# Side-chain swaps in a nanobody against a bacterial transcriptional regulator

A surface that mixes exposed hydrophobic side chains with polar and charged ones poses a double problem: a binder must cover the former without leaving the latter buried and unpaired. The target here, a transcriptional regulatory protein from Alphaproteobacteria (possibly one domain of it), presents such a site, largely on helices. All structures and binding effects come from computer models, not measurements.

Target sequence: MSRLIALMRERHAENLSLDQLAGLAGLTSFQLIGLFKRTVGLTPHAYLVHIRLNAACHFLRRGHSLADSALAAGFCDQAALNKHFRRCYGITPLQFAQAVRAG

Starting nanobody: EVQLVESGGGLVQPGGSLRLSCAASGSIYRIIAMAWYRQAPGKGRELVAGIESNGKKYYADSVKGRFTISRDNAKNTLYLQMNSLRPEDTAVYYCAFLMQDREYGDYYIYWGQGTLVTVSS

Folding the sequences together gives this model.
């Protein structure tokens, strides 16, 4: 499990499908979901999204544009960043960037 | 909204056969895997057989050679052919579909209500 988590953190900008992750772990897809939820508390996709959101926050704090931050974090575009950011944090990436820059 | 409906359970003598079906309906985007689980009285729910989206099948050792999992992707239907049934196969059988939602890409497991299989003289 920890090797899989390390891989996901290292390669968070890549498309890591459930099939690929399950194969690397030597598990069925059902087994991977169950084990990952028990150990991490999230599905593999939800965990990957959180890693990507943290990376986006890092780029936003450093003054990068919303579009550049989305791509650098591993989202396919700014719209994808906005959608997941709002769902997980309750505010937009623009609101976050404005708050941390106004300091 | 996804609903799973199992059918085909019943009472059968040892050595007999049953065929279970599980039909999925509703808003189905992407099915990642499908499986049959069972739960005997006083026991935990255990895997019986599964099939990944790529067609790879797997079975519990206790049923290997006797049970065959199959699917009809056009009908979103999962099957379990159970041959050479034994009293220890008595359980409530549940189908499970692991699906990815379209909007956020999250994974969800949907369960049927279960169908009782009793193997007894």
């Amino acid at each position: 499990m920890s090797r899989l988590i390390a891989l996901m953190r290292e390669r968070h900008a890549e498309n890591l499908s459930l099939d690929q992750l399950a194969g690397l772990a030597g598990l069925t897809s059902f087994q991977l979901i169950g084990l990952f939820k028990r150990t991490v508390g999230l599905t593999p996709h939800a965990y990957l999204v959180h890693i990507r959101l943290n990376a986006a926050c890092h780029f936003l704090r450093r003054g990068h544009s919303l579009a550049d931050s989305a791509l650098a974090a591993g989202f396919c575009d700014q719209a994808a960043l906005n959608k997941h950011f709002r769902r997980c944090y309750g505010i937009t990436p623009l609101q976050f960037a404005q708050a941390v820059r106004a300091g | 909204e996804v609903q799973l409906v199992e059918s085909g359970g019943g009472l059968v003598q040892p050595g007999g056969s049953l065929r279970l079906s599980c039909a999925a309906s509703g808003s189905i985007y992407r099915i990642i895997a499908m499986a049959w689980y069972r739960q005997a009285p006083g026991k935990g729910r255990e895997l019986v057989a599964g099939i990944e989206s790529n067609g790879k099948k797997y079975y519990a050792d206790s049923v290997k050679g006797r049970f065959t999992i199959s699917r009809d992707n056009a009908k979103n239907t999962l099957y379990l052919q159970m041959n050479s049934l034994r009293p220890e196969d008595t359980a409530v059988y549940y189908c499970a579909f692991l699906m990815q939602d379209r909007e956020y890409g999250d994974y969800y497991i949907y369960w049927g209500q279960g169908t009782l299989v009793t193997v007894s003289s």

Numbering is sequential along each chain, without an antibody scheme. Every swap is in the binder, and each mutant is built from and compared with the working design, the best so far.

## 1. Y58N and Y107I

The predicted effect of Y58N with Y107I is weaker binding. In the starting design, CDR3 residue Y107 lies against target L18, I33, T43 and H45 and hydrogen-bonds to the L18 backbone, while Y58 in CDR2 rests on target T28. The mutant shifts position: I107 meets target N54, Y89 and F96 instead, and N58 only grazes the target's C-terminal end. Binder I109 also leaves target F30. Losing the two tyrosines' contacts may unseat the binder, and neither swap is kept.

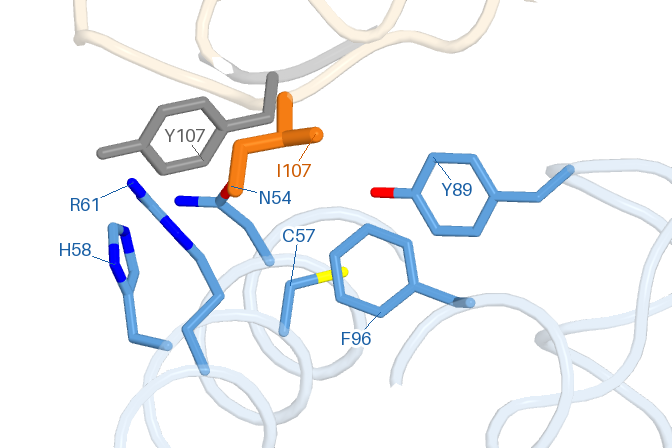
Y107I near target N54, Y89 and F96, with the old binder laid onto the new pose (old side chain gray, new orange, target residues blue). Each close-up shows one of several predicted models, with close polar atoms joined by dashes; the text follows the consensus of the predictions, so the two can differ.

## 2. A96M, G105Y and Y107L

With A96M, G105Y and Y107L, all in CDR3, predicted affinity falls sharply. No reliable binding arrangement emerges, so any explanation rests on the old contacts. Binder A96 touches target F30 and G105 skims target H45, and bulkier residues may crowd either spot. Leucine also lacks the hydrogen-bonding hydroxyl of Y107.

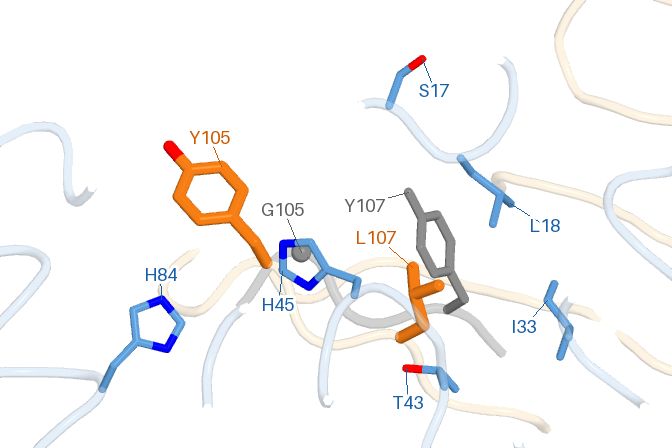
Y107L and G105Y, with target L18, I33, T43, H45 and H84.

## 3. Y29S, G55D and Y107E

Evaluated together, Y29S, G55D and Y107E help predicted binding. Binder positions 29 (CDR1) and 55 (CDR2) make no lasting target contact before or after. E107 gives up the tyrosine's contacts with target L18 but stays against I33, T43 and H45, and hydrogen-bonds to T43 and the H45 backbone. A carboxylate plausibly suits these donors while its short carbon stem preserves packing, although the swap is not tested alone. All three enter the working design.

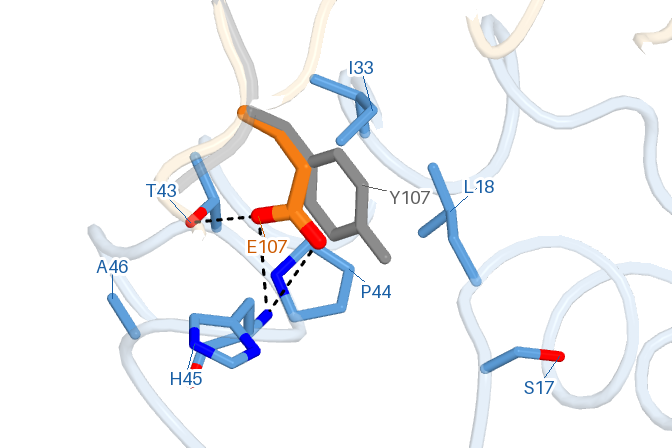
Y107E among target L18, I33, T43, P44 and H45.

## 4. E52Y and Y58N

For the CDR2 pair E52Y and Y58N, the computed verdict is much worse binding. The model cannot place this mutant with confidence. Binder E52 had hydrogen-bonded to both the side chain and backbone of target S29, and Y58 had covered T28. Altering both neighboring contacts at once may leave CDR2 poorly supported in this background.

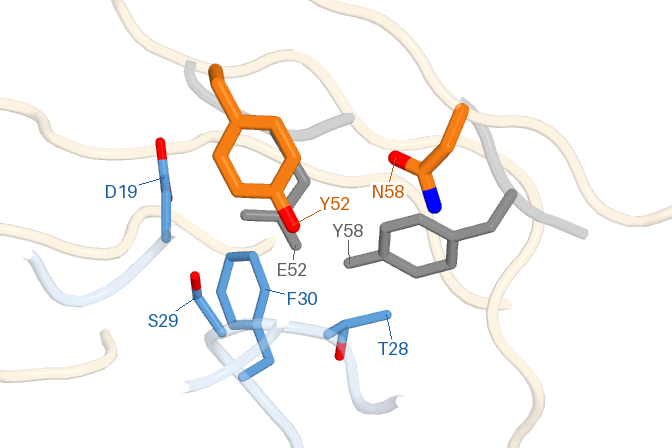
E52Y and Y58N, with target D19, T28, S29 and F30.

## 5. A33F, A96V and G105D

A33F, A96V and G105D together are predicted to be highly detrimental to binding, and no dependable complex is obtained. Binder A33 (CDR1) and A96 both contact target F30 through a mere methyl group, so enlarging them may fill the space its ring needs. G105D also adds charge and restricts the backbone near target H45.

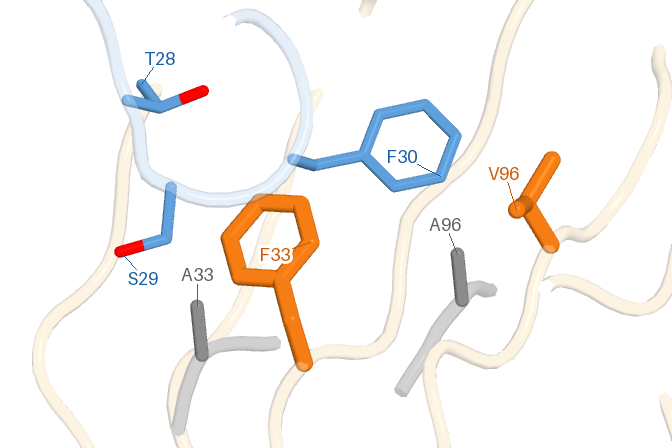
A33F and A96V, with target T28, S29 and F30.

## 6. I32L, E52Y and L98I

For the I32L, E52Y and L98I mutant, modelled binding strength grows. The two aliphatic swaps keep their partners: L32 in CDR1 touches target L18, and I98 in CDR3 spans target L18, S29, F30 and I33. Y52 trades the glutamate's hydrogen bonds to target S29 for contact with the F30 ring. Elsewhere, binder S53 gains a backbone hydrogen bond to target D19 and binder D106 bonds to target T43, while binder Y58 leaves target T28.

Better hydrophobic cover is a plausible cause. However, E52Y also appears in mutant 4, so its value may depend on its companions. All three swaps are carried forward.

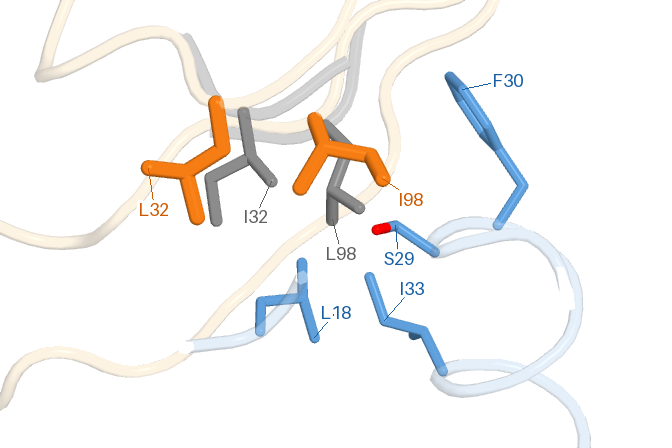
L98I and I32L against target L18, S29, F30 and I33.

## 7. F97Y, Y104W and D106R

The three CDR3 swaps F97Y, Y104W and D106R are predicted to give much weaker binding. Position 97 still only brushes target F30. W104 keeps the tyrosine's contacts with target K83, H84 and R87 but loses its backbone hydrogen bond to H45. R106 forfeits the aspartate's hydrogen bond to target T43 and turns a salt bridge with R87 into two adjacent positive charges. That repulsion is the most evident liability, though it is not isolated.

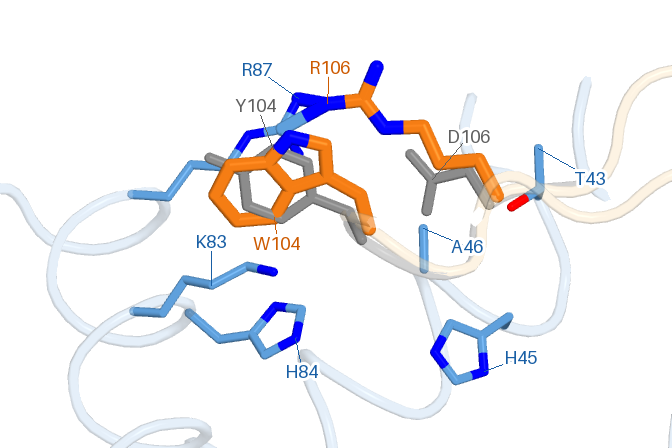
Y104W and D106R beside target T43, H45, K83, H84 and R87.

## 8. F97E, I98M and G105I

Following F97E, I98M and G105I, computed affinity drops steeply and the binder's placement becomes uncertain. Flexible methionine may fit target L18, S29, F30 and I33 less well than isoleucine. Binder F97 hardly meets the target, so a charge there could instead disturb the nanobody itself, and I105 adds bulk where there was no side chain.

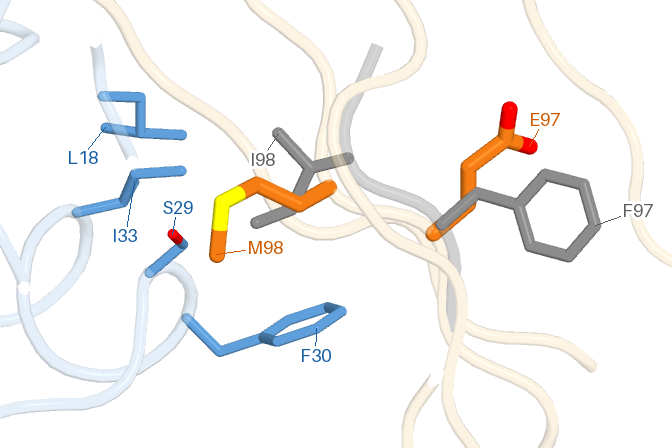
I98M and F97E, laid onto the earlier design's pose, with target L18, S29, F30 and I33.

## 9. Y52E, E103I and E107P

In the model, Y52E, E103I and E107P hurt binding badly, leaving no trustworthy arrangement. Proline cannot reproduce the carboxylate hydrogen bonds from binder E107 to target T43 and H45, and it constrains the loop. Y52E removes a ring from target F30. Binder E103 bonds to target K83 through its backbone, so the cost of changing its side chain is less clear.

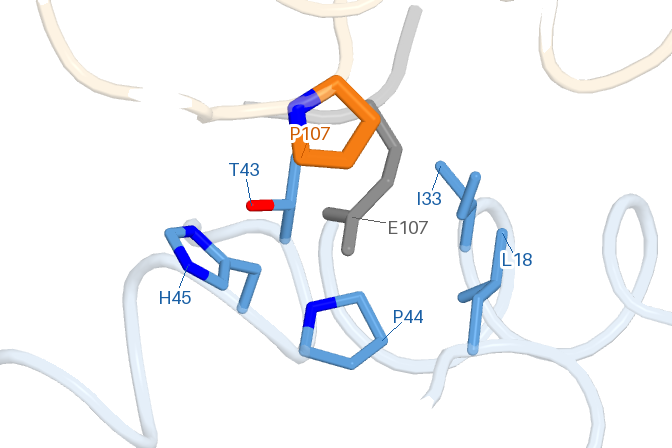
E107P, with target L18, I33, T43, P44 and H45.

## 10. Y104A and G105V

The prediction for Y104A with G105V is far worse binding, without a well-defined complex. Alanine is too short to replace the ring lying against target K83, H84 and R87. Branched valine may also prevent a backbone shape that glycine allows beside target H45. Either swap could account for the loss.

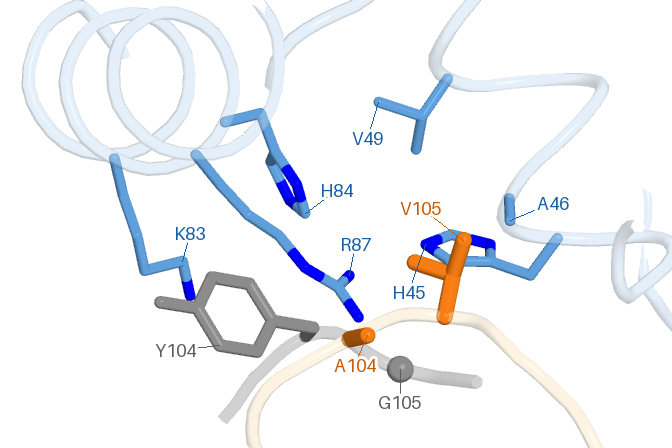
Y104A and G105V, laid onto the earlier design's pose, with target H45, K83, H84 and R87.

## 11. A33G and M99L

For predicted binding, A33G with M99L is about neutral. Without the methyl group, binder position 33 retains only marginal contact with target F30, and position 99 in CDR3 has no persistent partner either way. Binder S53 also packs less against target D19. These contacts appear dispensable here, but the working design stays unchanged.

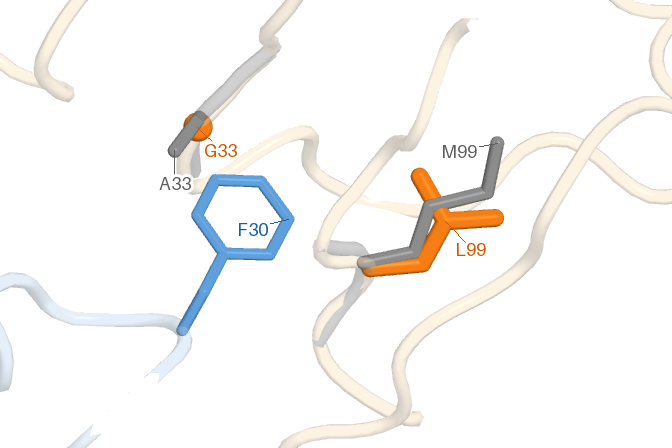
A33G and M99L, with target F30.

## 12. I98L and Y104A

For the I98L and Y104A mutant, expected binding strength shrinks greatly, and no pose is convincing. Leucine at binder position 98 contacted target L18, S29, F30 and I33 in earlier working designs. Suspicion therefore falls more on removing the ring beside target K83, H84 and R87, this time with binder G105 intact.

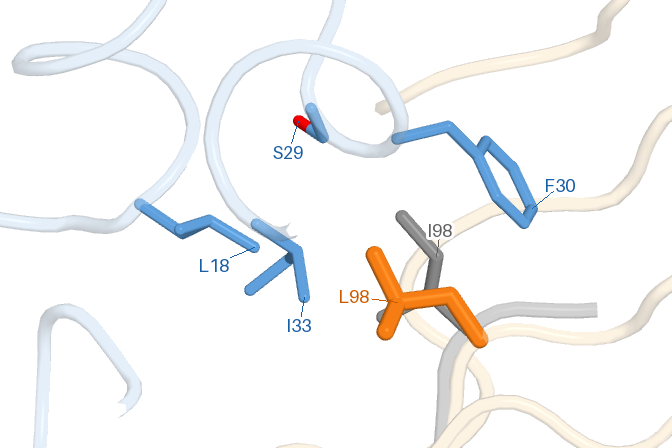
I98L, with target L18, S29, F30 and I33.

## 13. L32I, M34T and I98L

L32I, M34T and I98L are expected to make binding much weaker. I32 barely reaches target L18, while L98 keeps the same partners and CDR1 position 34 remains at the fringe of target F30. Binder D106 loses target T43 and E107 loses P44, although E107 gains packing with T43 and binder Y52 with target T28.

These modest changes do not fully explain so large a drop. Methionine 34 usually points into a nanobody's core, so threonine might alter how the loops are held.

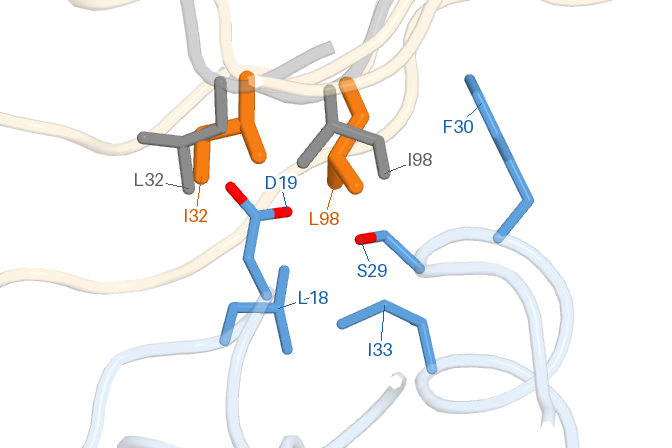
I98L and L32I near target L18, D19, S29, F30 and I33.

## 14. M34N, A35T and Y104R

Predicted affinity decreases greatly with M34N, A35T and Y104R, and the model finds no secure placement. Arginine would bring positive charge to target K83 and R87. The CDR1 swaps introduce polar groups at a probable core position, 34, and at position 35, where alanine touches the nonpolar ring of target F30.

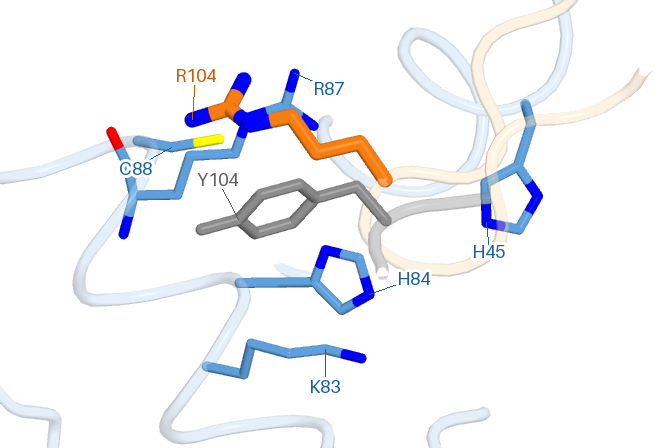
Y104R, laid onto the earlier design's pose, with target H45, K83, H84 and R87.

## 15. A35Y, Y52V and Y104E

Modelled together, A35Y, Y52V and Y104E severely impair binding and yield no credible pose. Around target F30, one binder side chain grows considerably while another shrinks. Glutamate at 104 might seem a match for target K83 and R87, but it lacks the tyrosine's broad face, and any charge benefit fails to rescue this combination.

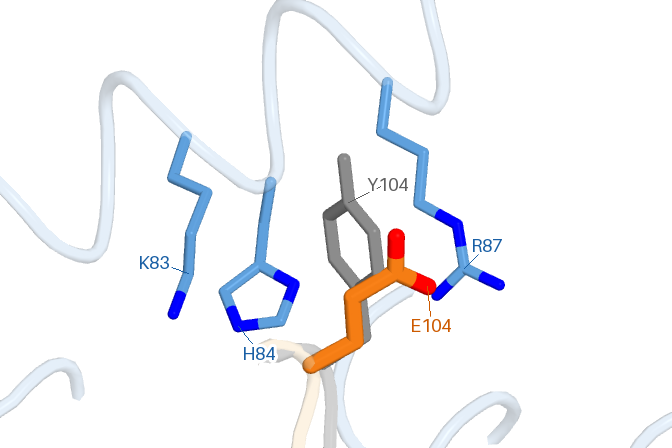
Y104E, laid onto the earlier design's pose, with target K83, H84 and R87.

## 16. I98L, G105L and D106N

The computed call on I98L, G105L and D106N is much worse binding, with the complex left unresolved. Neutral asparagine cannot keep the salt bridge from binder D106 to target R87. G105L again replaces the glycine near target H45, and I98L reshapes the contact with the hydrophobic patch. Their shares cannot be separated.

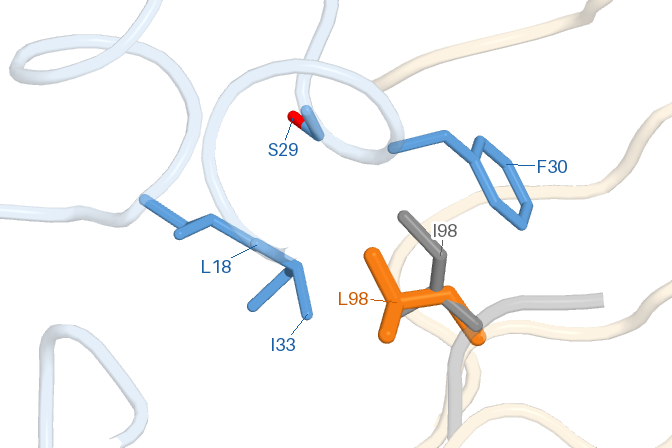
I98L, with target L18, S29, F30 and I33.

## 17. L32M, Y52M and Y104K

L32M, Y52M and Y104K are predicted to be very harmful to binding, and no reliable pose results. Flexible methionines replace the side chains covering target L18 and F30. Lysine at binder position 104 both removes the ring and would face like charges on target K83 and R87.

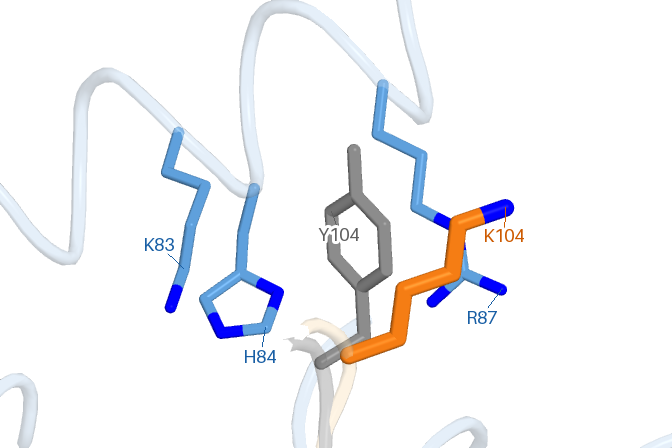
Y104K, laid onto the earlier design's pose, with target K83, H84 and R87.

## 18. A33G and Y58N

For the A33G and Y58N mutant, predicted binding strength rises. G33 eases away from target F30, and N58 lightly meets target T28, with which Y58 no longer had steady contact. Binder Y52 adds contact with target S29, and the backbone hydrogen bond to target D19 passes from binder S53 to N54.

Smaller side chains may let CDR2 settle differently. Neither swap earns sole credit: A33G accompanies no gain in mutant 11, and Y58N accompanies losses in mutants 1 and 4, when the tyrosine still rested on target T28. Both are kept.

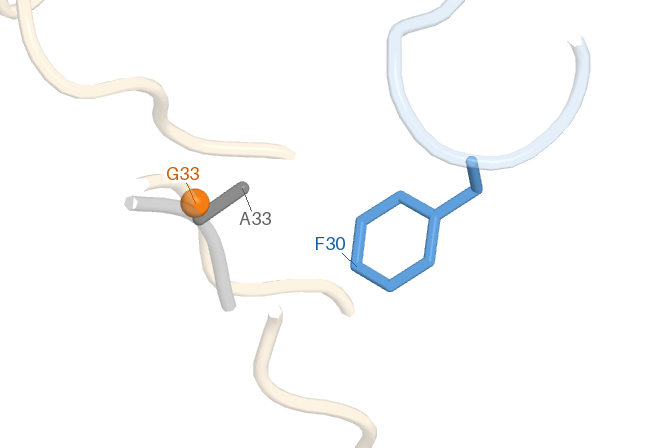
A33G beside target F30.

## The resulting design

Mutant 18 is the best overall, with a confidently modelled interface and far better predicted binding than the start. It carries Y29S, I32L, A33G, E52Y, G55D, Y58N, L98I and Y107E.

Final nanobody: EVQLVESGGGLVQPGGSLRLSCAASGSISRILGMAWYRQAPGKGRELVAGIYSNDKKNYADSVKGRFTISRDNAKNTLYLQMNSLRPEDTAVYYCAFIMQDREYGDEYIYWGQGTLVTVSS

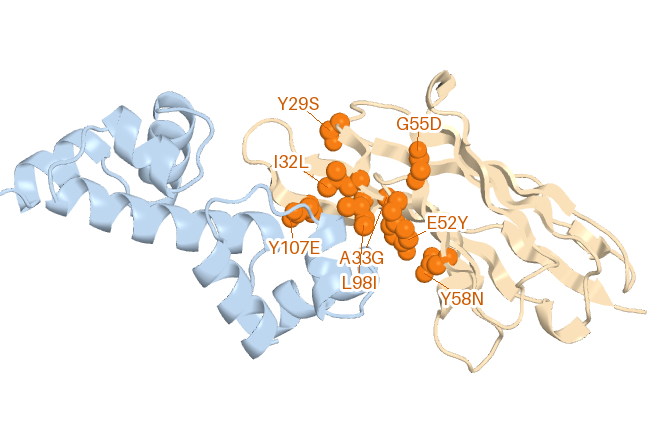
The final complex, with the target pale blue, the binder pale orange and side chains that differ from the start as orange spheres.

## What the target asks of a binder

The predictions favor close hydrophobic cover of target L18, F30 and I33. Binder I98 spans all three, L32 meets L18, and Y37, Y52 and I109 surround F30 together with the small A35 and A96. Mutants that enlarge binder positions 33, 35 or 96 all fare poorly.

At the polar edges, the models favor glutamate at binder 107 to accept hydrogen bonds from target T43 and H45, aspartate at 106 to pair with target R87, and tyrosine at 104 to lie along target K83, H84 and R87. Binder S53 and N54 supply hydrogen bonds to target D19.

The predictions argue against positive charge facing target K83 and R87, and against replacing binder Y104, G105 or M34. Because every mutant combines swaps, these preferences are inferred from recurring patterns and contacts, and may depend on the surrounding residues.